Our target was a DUF3263 domain-containing protein, with this sequence: MTDGGQAGDTGDTGGAAADATPGPLTPAEAAVLAYEGHSWPGPGAKERAIREALGLTPVSYYQLLNALMDDPRALAHAPGTVNRLRRIRAAQRARR

The starting binder was an antibody Fv: VH: QITLKESGPTLVKPTQTLTLTCTVSGFSLTKYNVHWIRQPPGKALEWLGVINVFDMKIYNAAFMSRLTITKDNSKNQVVLTMNNMDPVDTATYYCARLGPGGYGFGYWGQGTLVTVSS VL: DIQMTQSPSSLSASVGDRVTITCKASQDIGSKLAWYQQKPGKAPKLLIYDASTRATGVPDRFSGSGYGTDFTFTISSLQPEDIATYFCQQEYFTQATFGQGTKLEIK

This is the structural model for those sequences.
């Protein structure tokens, strides 16, 4: 038994959740993905909707979207949207 | 005509919970968000948080452990709850809505001064 | 947090003068800056958004300019009713931050 210094407090399986089902998205995360799947008449209309309905600035919205593109929960929630966005990002990287 | 009005107590004792209600008219809470913003006497405005049309809540990080924002679309009401009030929380509390196109806070309530003292 | 630093903190000017107030953001915010007027005991009133666009009904003597970190608010010909405190606000992130304000008085 470790002494009172707690050197042995690593008996848990550390960091990685083996075989866990991804948790649900927050409402903010789900709304961002829904907006990416929506057909917009133009970028100005999308920005206004982001500001007025979601209460997010476009910068905050795209920061959240970038994080979601690599999140397994987002892929499980909206696979078509996430796969499309990943393909667009890959194409943009290939052009550089 | 778009209006917002804050109502609730004007005097709160330290450690108590503050509850303020914003009553809106001229727009629907199913289409537009309401923000809470406060101003301590003689100091800058501080943004507290927003509840959006999908019930998503975003809080100022400095206050998020003490804040709850809720709404009732049918009553045209948005409610701010702030726990564990302290004299430094003395401020005028406003509810506000973004202007047309979502730029800037174009619509404000008149504000309500909440004093926190023994 | 983005800090917004205004200068000057107070200003005294005569009717008809050109008044200039500056606001500096602690990081690049593009054009995402608003200006407000606040009279004692009243809620703020939006004057300018997106750095340079006047809100509806705002007289054309009020203007704004700037991009990135340095922003300027101008009253081209000061009127007696312009006595107020003026604030900038970044609208770059959802968590808004506001300048400390510039108190404007008439000599």
């Amino acid at each position: 038994m470790t002494d009172g210094g707690q050197a042995g407090d690593t008996g848990d399986t550390g960091g990685a959740a083996a075989d866990a089902t991804p948790g649900p998205l927050t409402p903010a995360e789900a709304a961002v993905l829904a907006y990416e799947g929506h057909s917009w008449p133009g970028p100005g209309a999308k920005e206004r909707a982001i500001r007025e309905a979601l209460g997010l600035t476009p910068v905050s919205y795209y920061q959240l979207l970038n994080a979601l593109m690599d999140d397994p929960r987002a892929l499980a929630h909206a696979p078509g949207t996430v796969n499309r966005l990943r393909r667009i990002r890959a194409a943009q990287r290939a052009r550089r | 005509q778009i209006t917002l009005k804050e109502s609730g107590p004007t005097l709160v004792k330290p450690t108590q919970t503050l509850t303020l209600t914003c009553t809106v008219s001229g727009f629907s809470l199913t289409k537009y968000n309401v923000h809470w913003i406060r101003q301590p006497p003689g100091k800058a405005l501080e943004w507290l948080g927003v509840i959006n049309v999908f019930d998503m809540k975003i809080y100022n990080a400095a206050f998020m452990s003490r804040l709850t924002i809720t709404k009732d679309n049918s009553k045209n009401q948005v409610v701010l709850t702030m726990n564990n009030m302290d004299p430094v929380d003395t401020a005028t509390y406003y509810c506000a809505r973004l202007g047309p196109g979502g730029y800037g806070f174009g619509y404000w309530g008149q504000g309500t001064l909440v004093t926190v003292s023994s | 947090d983005i800090q917004m630093t205004q200068s000057p903190s107070s200003l005294s000017a005569s009717v008809g003068d050109r008044v200039t107030i500056t606001c500096k953001a602690s990081q690049d915010i593009g054009s995402k800056l608003a200006w407000y007027q606040q009279k004692p005991g009243k809620a703020p009133k939006l004057l300018i958004y997106d750095a340079s666009t006047r809100a509806t009904g705002v007289p054309d003597r009020f203007s704004g300019s700037g991009y990135g970190t340095d922003f300027t608010f101008t009253i081209s010909s000061l009127q007696p009713e312009d006595i107020a405190t003026y604030f900038c606000q970044q609208e770059y992130f959802t968590q808004a931050t506001f300048g400390q304000g510039t108190k404007l008085e008439i000599k």

The site centered on a short target loop, Gly55 to Thr57, and the helices on either side, one carrying Arg51 to Leu54 and the other Val59 and Ser60. A further helix contributed Pro27 and Ala28. I'll call the binder's heavy and light chains HC and LC, each numbered sequentially, and compare every mutant with the parent, the best design at that point. All structures and outcomes came from computation rather than measurement, and real binding may differ.

We began in CDR-H2 with HC F54Y, where the phenylalanine rested against target Tyr35 and Leu54. Under this substitution, the predicted affinity hardly moved, and the starting design remained the parent. The tyrosine kept Leu54 but exchanged Tyr35 for target Pro27 and Ala31, apparently an even trade.

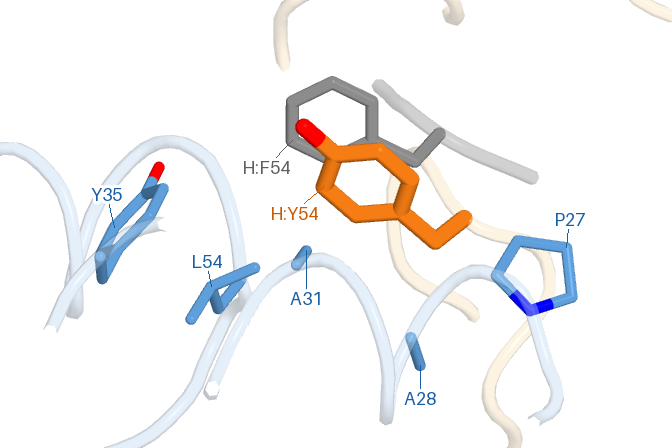
HC F54Y is shown with the old side chain in gray, the new one in orange, and target Pro27, Ala28, Ala31, Tyr35 and Leu54 in blue. Throughout, dashed lines are the polar contacts of just the one model drawn; the description keeps to bonds found in a majority of the models.

HC G101D replaced a CDR-H3 glycine whose backbone hydrogen-bonded to target Glu52. Carrying it, the binder was essentially unchanged in modelled binding, so glycine stayed. That hydrogen bond disappeared, and the aspartate only grazed target Arg48 and Arg51, probably too loosely to profit from their positive charge.

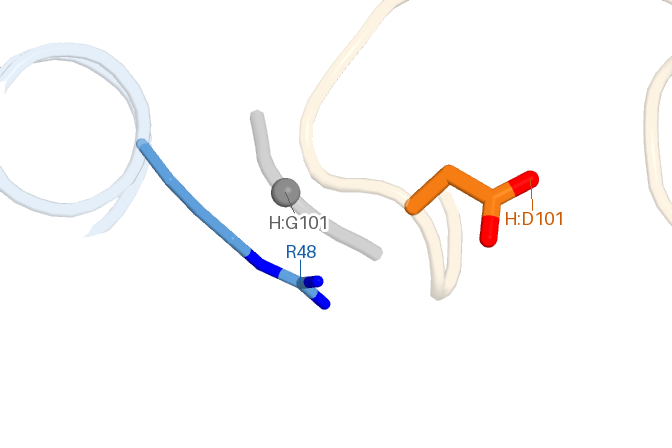
HC G101D appears near target Arg48, with the parent laid onto the mutant's pose.

The next mutant paired HC F54Y with LC F93D in CDR-L3. The HC phenylalanine had touched target Tyr35 and Leu54, and the LC one target Val59. Against the parent, this mutant won on predicted affinity, and both substitutions were carried forward. HC Tyr54 lay across target Pro27, Ala28, Ala31 and Leu54, while LC Asp93 merely brushed target Thr57 and Ser60. Elsewhere, target Glu47 gained a salt bridge to LC Lys32 and a hydrogen bond to HC Tyr103, and the backbone of LC Glu91 bonded to target Arg51. Since F54Y alone had tied, the aspartate probably made the difference, by itself or with the tyrosine, perhaps by letting the light chain settle differently.

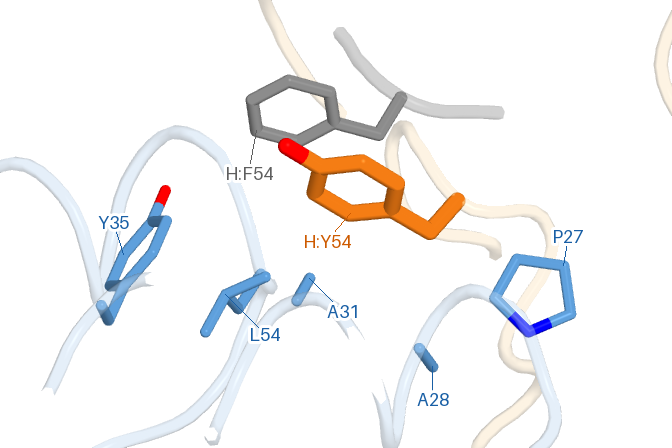
The HC F54Y half of the pair is drawn with target Pro27, Ala28, Ala31, Tyr35 and Leu54.

LC D93L then put a hydrophobic residue where the aspartate had skimmed target Thr57 and Ser60. With it, the binder was predicted to hold the target less firmly, and aspartate was retained. Leucine scarcely reached target Thr57 and Val59, so it likely gave up a well-solvated charge without burying much in return.

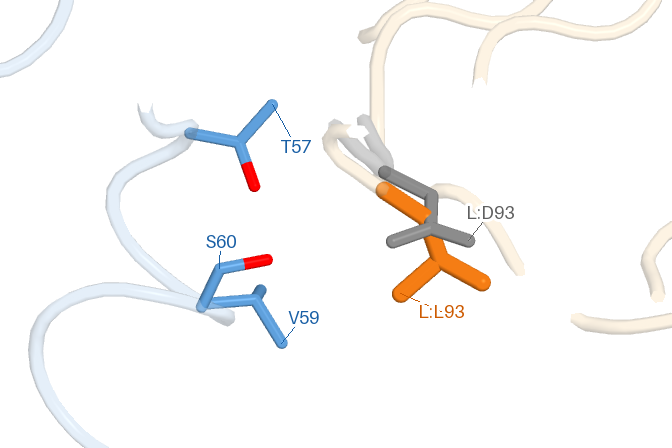
LC D93L sits beside target Thr57, Val59 and Ser60.

LC Q95N shortened a CDR-L3 glutamine that had no lasting contact with the target. It seemed inconsequential for computed binding, and the parent stood. Asparagine made no stable contact either, which presumably explains why one amide served as well as the other.

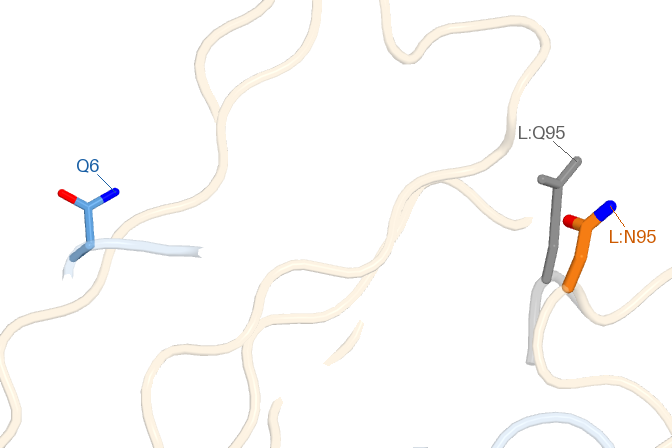
LC Q95N is shown with target Gln6.

In LC Y92T, the original tyrosine leaned on target Val59 while its backbone hydrogen-bonded to target Thr57. Computationally, the mutant bound unfavorably compared with the parent and was set aside. Threonine preserved the backbone bond but lost the Val59 contact, suggesting that the ring's cover of this hydrophobic side chain mattered.

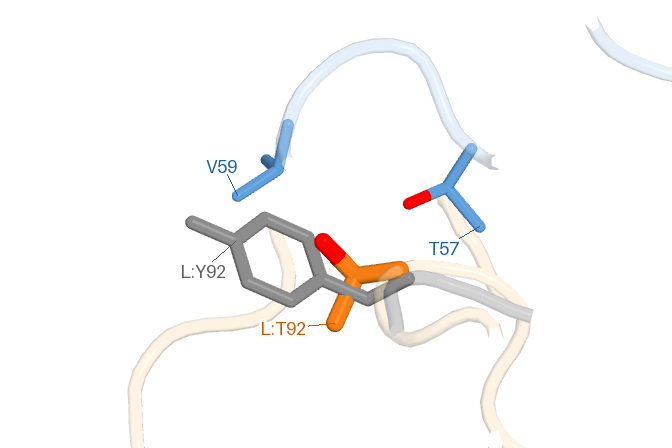
LC Y92T faces target Thr57 and Val59.

Back in CDR-H2, HC M56I and HC K57H came together. The methionine had touched target Ala28, and the lysine had no regular partner on the target. Under this pair, the expected affinity stayed about level, and neither was kept. Isoleucine reached target Pro27 as well as Ala28, while histidine stayed off the interface. The pose shifted, and HC Tyr54 gave up Pro27 and Ala28 but hydrogen-bonded to target Tyr35, so gains and losses may have cancelled.

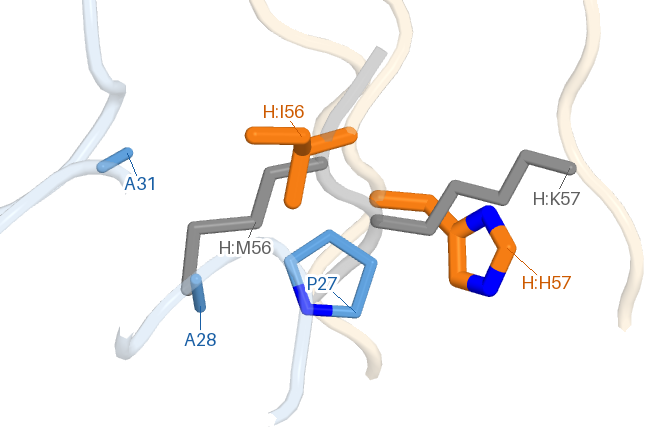
HC M56I and K57H appear with target Pro27, Ala28 and Ala31, the parent overlaid on the mutant's pose.

HC V53L enlarged a valine that packed against target Ala53 and shared a backbone-to-backbone hydrogen bond with it. Carrying leucine, the binder was much like its parent in predicted binding, so valine remained. Both interactions survived, and the added carbon apparently found nothing more to do.

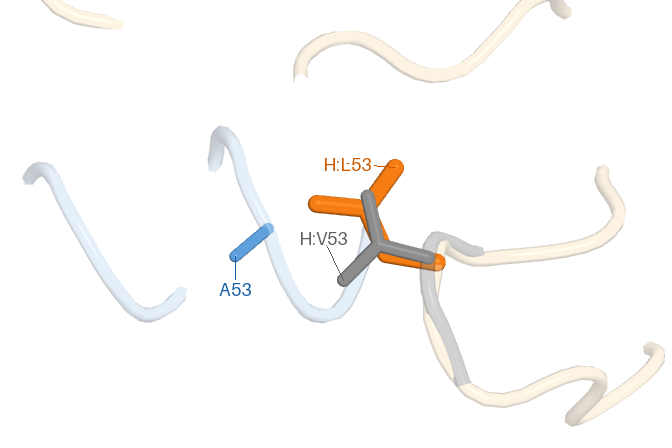
HC V53L lies next to target Ala53.

LC Y92P returned to the tyrosine that covered target Val59 and bonded through its backbone to target Thr57. Against the parent, this mutant lost heavily on computed affinity and was dropped. No reliable pose emerged, so I can't describe its contacts. Proline lacks the aromatic ring and restricts the backbone, which may have distorted CDR-L3.

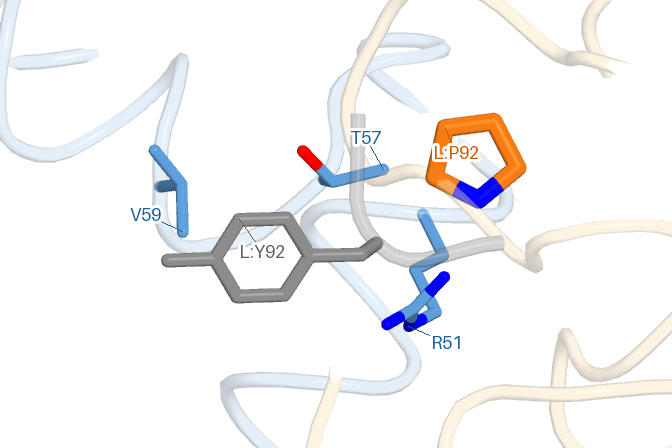
LC Y92P is laid onto the parent's pose, near target Arg51, Thr57 and Val59.

Another mutant combined HC N33Y in CDR-H1 with HC Y59R in CDR-H2. The asparagine had hydrogen-bonded to the backbone of target Glu52 and Ala53, whereas HC Tyr59 had no persistent target contact. With both substitutions, the modelled binder held the target far less firmly, and neither went forward. The complex could not be placed with confidence. A bulky ring against the target's backbone was a plausible cause, but this mutant could not separate the two changes.

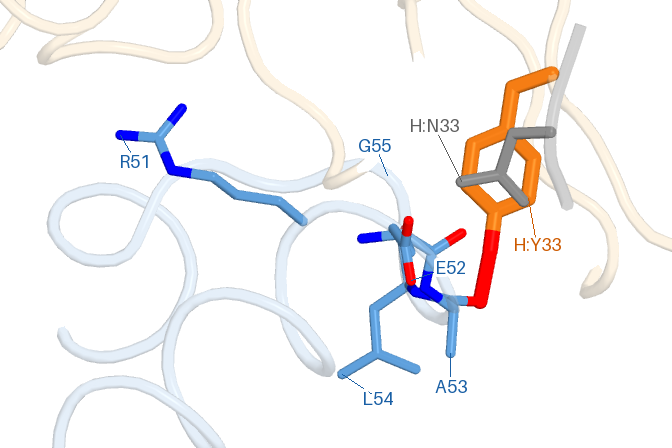
HC N33Y is drawn alongside target Arg51 through Gly55.

LC D93E lengthened the aspartate that lay at the fringe of target Thr57 and Ser60. It appeared to matter little for predicted binding, and aspartate stayed. Glutamate made only glancing contact with Thr57. Taken with phenylalanine and leucine, this suggested that an acidic, or at least polar, side chain counted for more here than exact length.

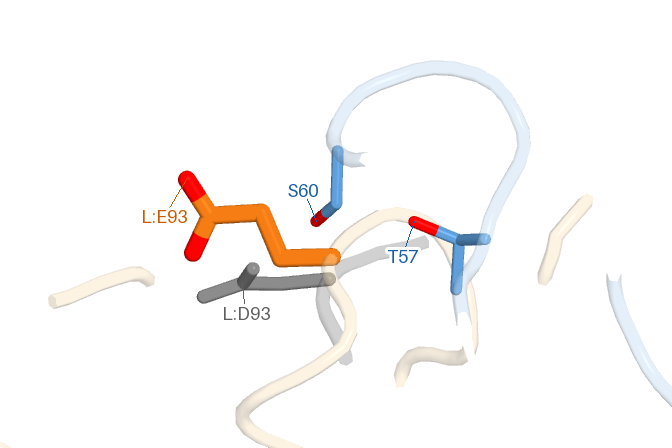
LC D93E is seen near target Thr57 and Ser60.

HC Y103L replaced a CDR-H3 tyrosine that hydrogen-bonded to target Glu47 and lay against both Glu47 and Arg51. Computationally, the mutant bound comparably to the parent, which was retained. Leucine kept only Arg51, while HC Asn33 rearranged its bonds to the target's backbone. The tyrosine's hold on Glu47 therefore looked dispensable, or at least replaceable.

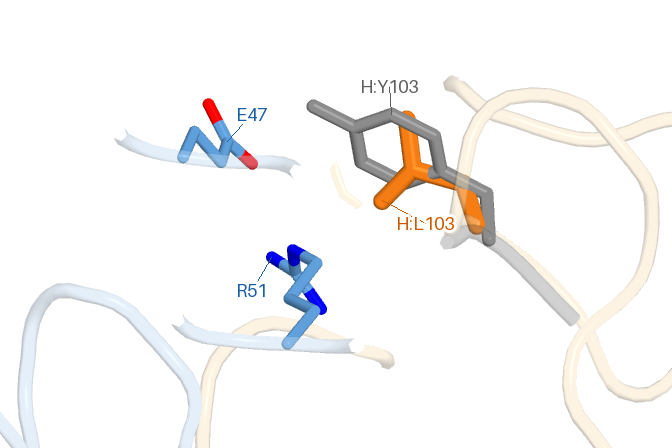
HC Y103L is shown with target Glu47 and Arg51.

HC N33E changed only the asparagine that bonded to the backbone of target Glu52 and Ala53. Under this substitution, the predicted affinity fell sharply, and the parent stood. There was no trustworthy pose to inspect. Glutamate is longer, negatively charged and unable to donate hydrogen bonds, so it probably fitted poorly against the carbonyls at this helix end.

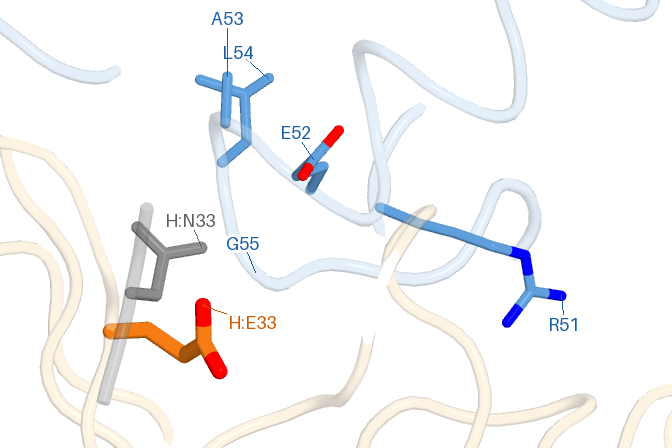
HC N33E appears beside target Arg51 through Gly55.

LC T94Q altered a CDR-L3 threonine that hydrogen-bonded to target Ser60 and to the backbone of target Thr57. Carrying it, the binder improved in modelled binding and became the parent. Glutamine kept those bonds, reached the backbone of target Gly55 and packed against target Leu56. Its longer reach along the loop apparently outweighed the loss of backbone bonds from HC Gly101 to target Glu52 and from LC Tyr92 to target Thr57.

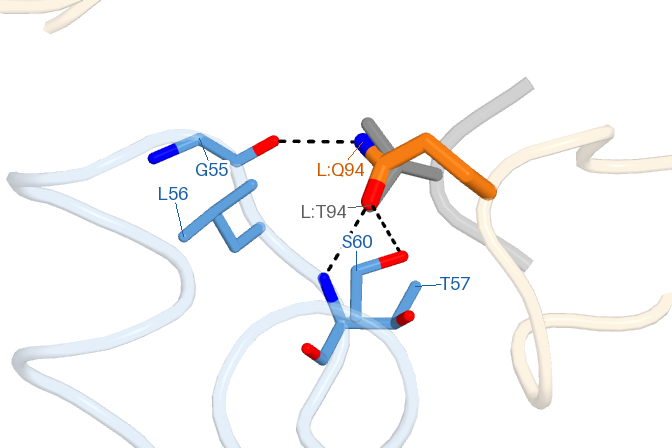
LC T94Q is drawn with target Gly55, Leu56, Thr57 and Ser60.

HC N52Q lengthened a CDR-H2 asparagine that nestled against target Leu54 and hydrogen-bonded to its backbone. Against the parent, this mutant lost by a wide margin on predicted affinity, so asparagine stayed. Glutamine kept those contacts and even bonded to the backbone of target Gly55, so its own contacts did not explain the result. However, HC Asn33, Ile58 and Leu98 lost contacts with target Ala53, Leu56 and Arg51, respectively, hinting that the extra length pushed its neighbors out of place.

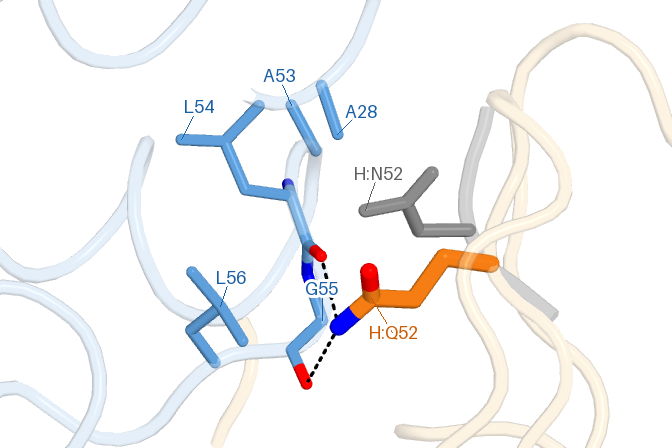
HC N52Q is shown among target Ala28 and Ala53 through Leu56.

HC N33A removed the amide that bonded to the backbone of target Glu52 and Ala53. With alanine, the binder was predicted to hold the target more firmly, and the substitution was kept. The side-chain bonds gave way to a direct backbone-to-backbone hydrogen bond with Glu52. A small residue probably let CDR-H1 sit closer to the helix, which would also fit the results with glutamate and the tyrosine-containing pair.

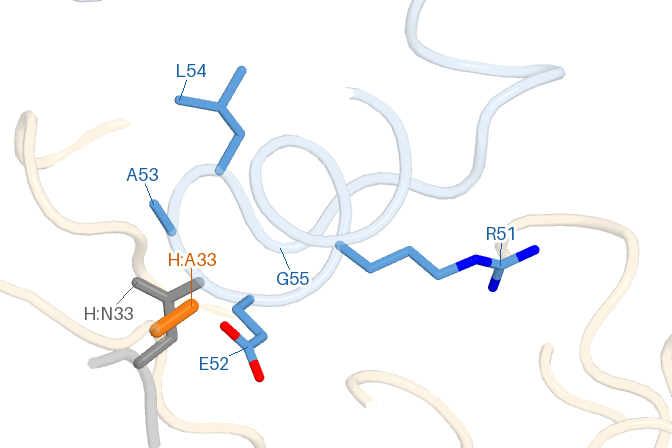
HC N33A is seen alongside target Arg51 through Gly55.

That mutant was the best of the series. It carried HC N33A and F54Y with LC F93D and T94Q, and its predicted binding was far better than the starting design's, with a confidently modelled interface. Its sequence was: VH: QITLKESGPTLVKPTQTLTLTCTVSGFSLTKYAVHWIRQPPGKALEWLGVINVYDMKIYNAAFMSRLTITKDNSKNQVVLTMNNMDPVDTATYYCARLGPGGYGFGYWGQGTLVTVSS VL: DIQMTQSPSSLSASVGDRVTITCKASQDIGSKLAWYQQKPGKAPKLLIYDASTRATGVPDRFSGSGYGTDFTFTISSLQPEDIATYFCQQEYDQQATFGQGTKLEIK

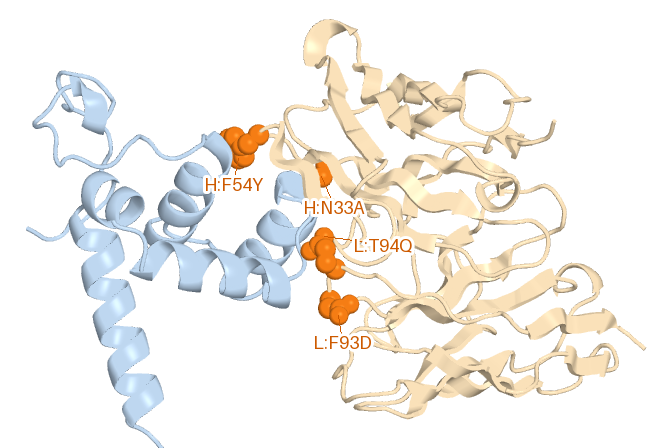
The whole final complex shows the target in pale blue, the binder in pale orange and the side chains that differ from the start as orange spheres.

So what did this target want? The predictions favored a close fit to its backbone from Glu52 to Thr57. That meant a small residue at HC 33, the short amide of asparagine at HC 52, a backbone bond from valine or leucine at HC 53, and the longer amide of glutamine at LC 94. Around that core, they favored tyrosine at LC 92 over target Val59 and an acidic residue at LC 93. An aromatic ring at HC 54 covered target Leu54, and either tyrosine or leucine at HC 103 served against target Arg51.

They argued against glutamate, and probably any bulky residue, at HC 33, extra length at HC 52, threonine or proline at LC 92, and hydrophobic residues at LC 93. Along this stretch of backbone, the predictions seemed to favor a side chain sized to its space over one that simply offered more hydrogen bonds.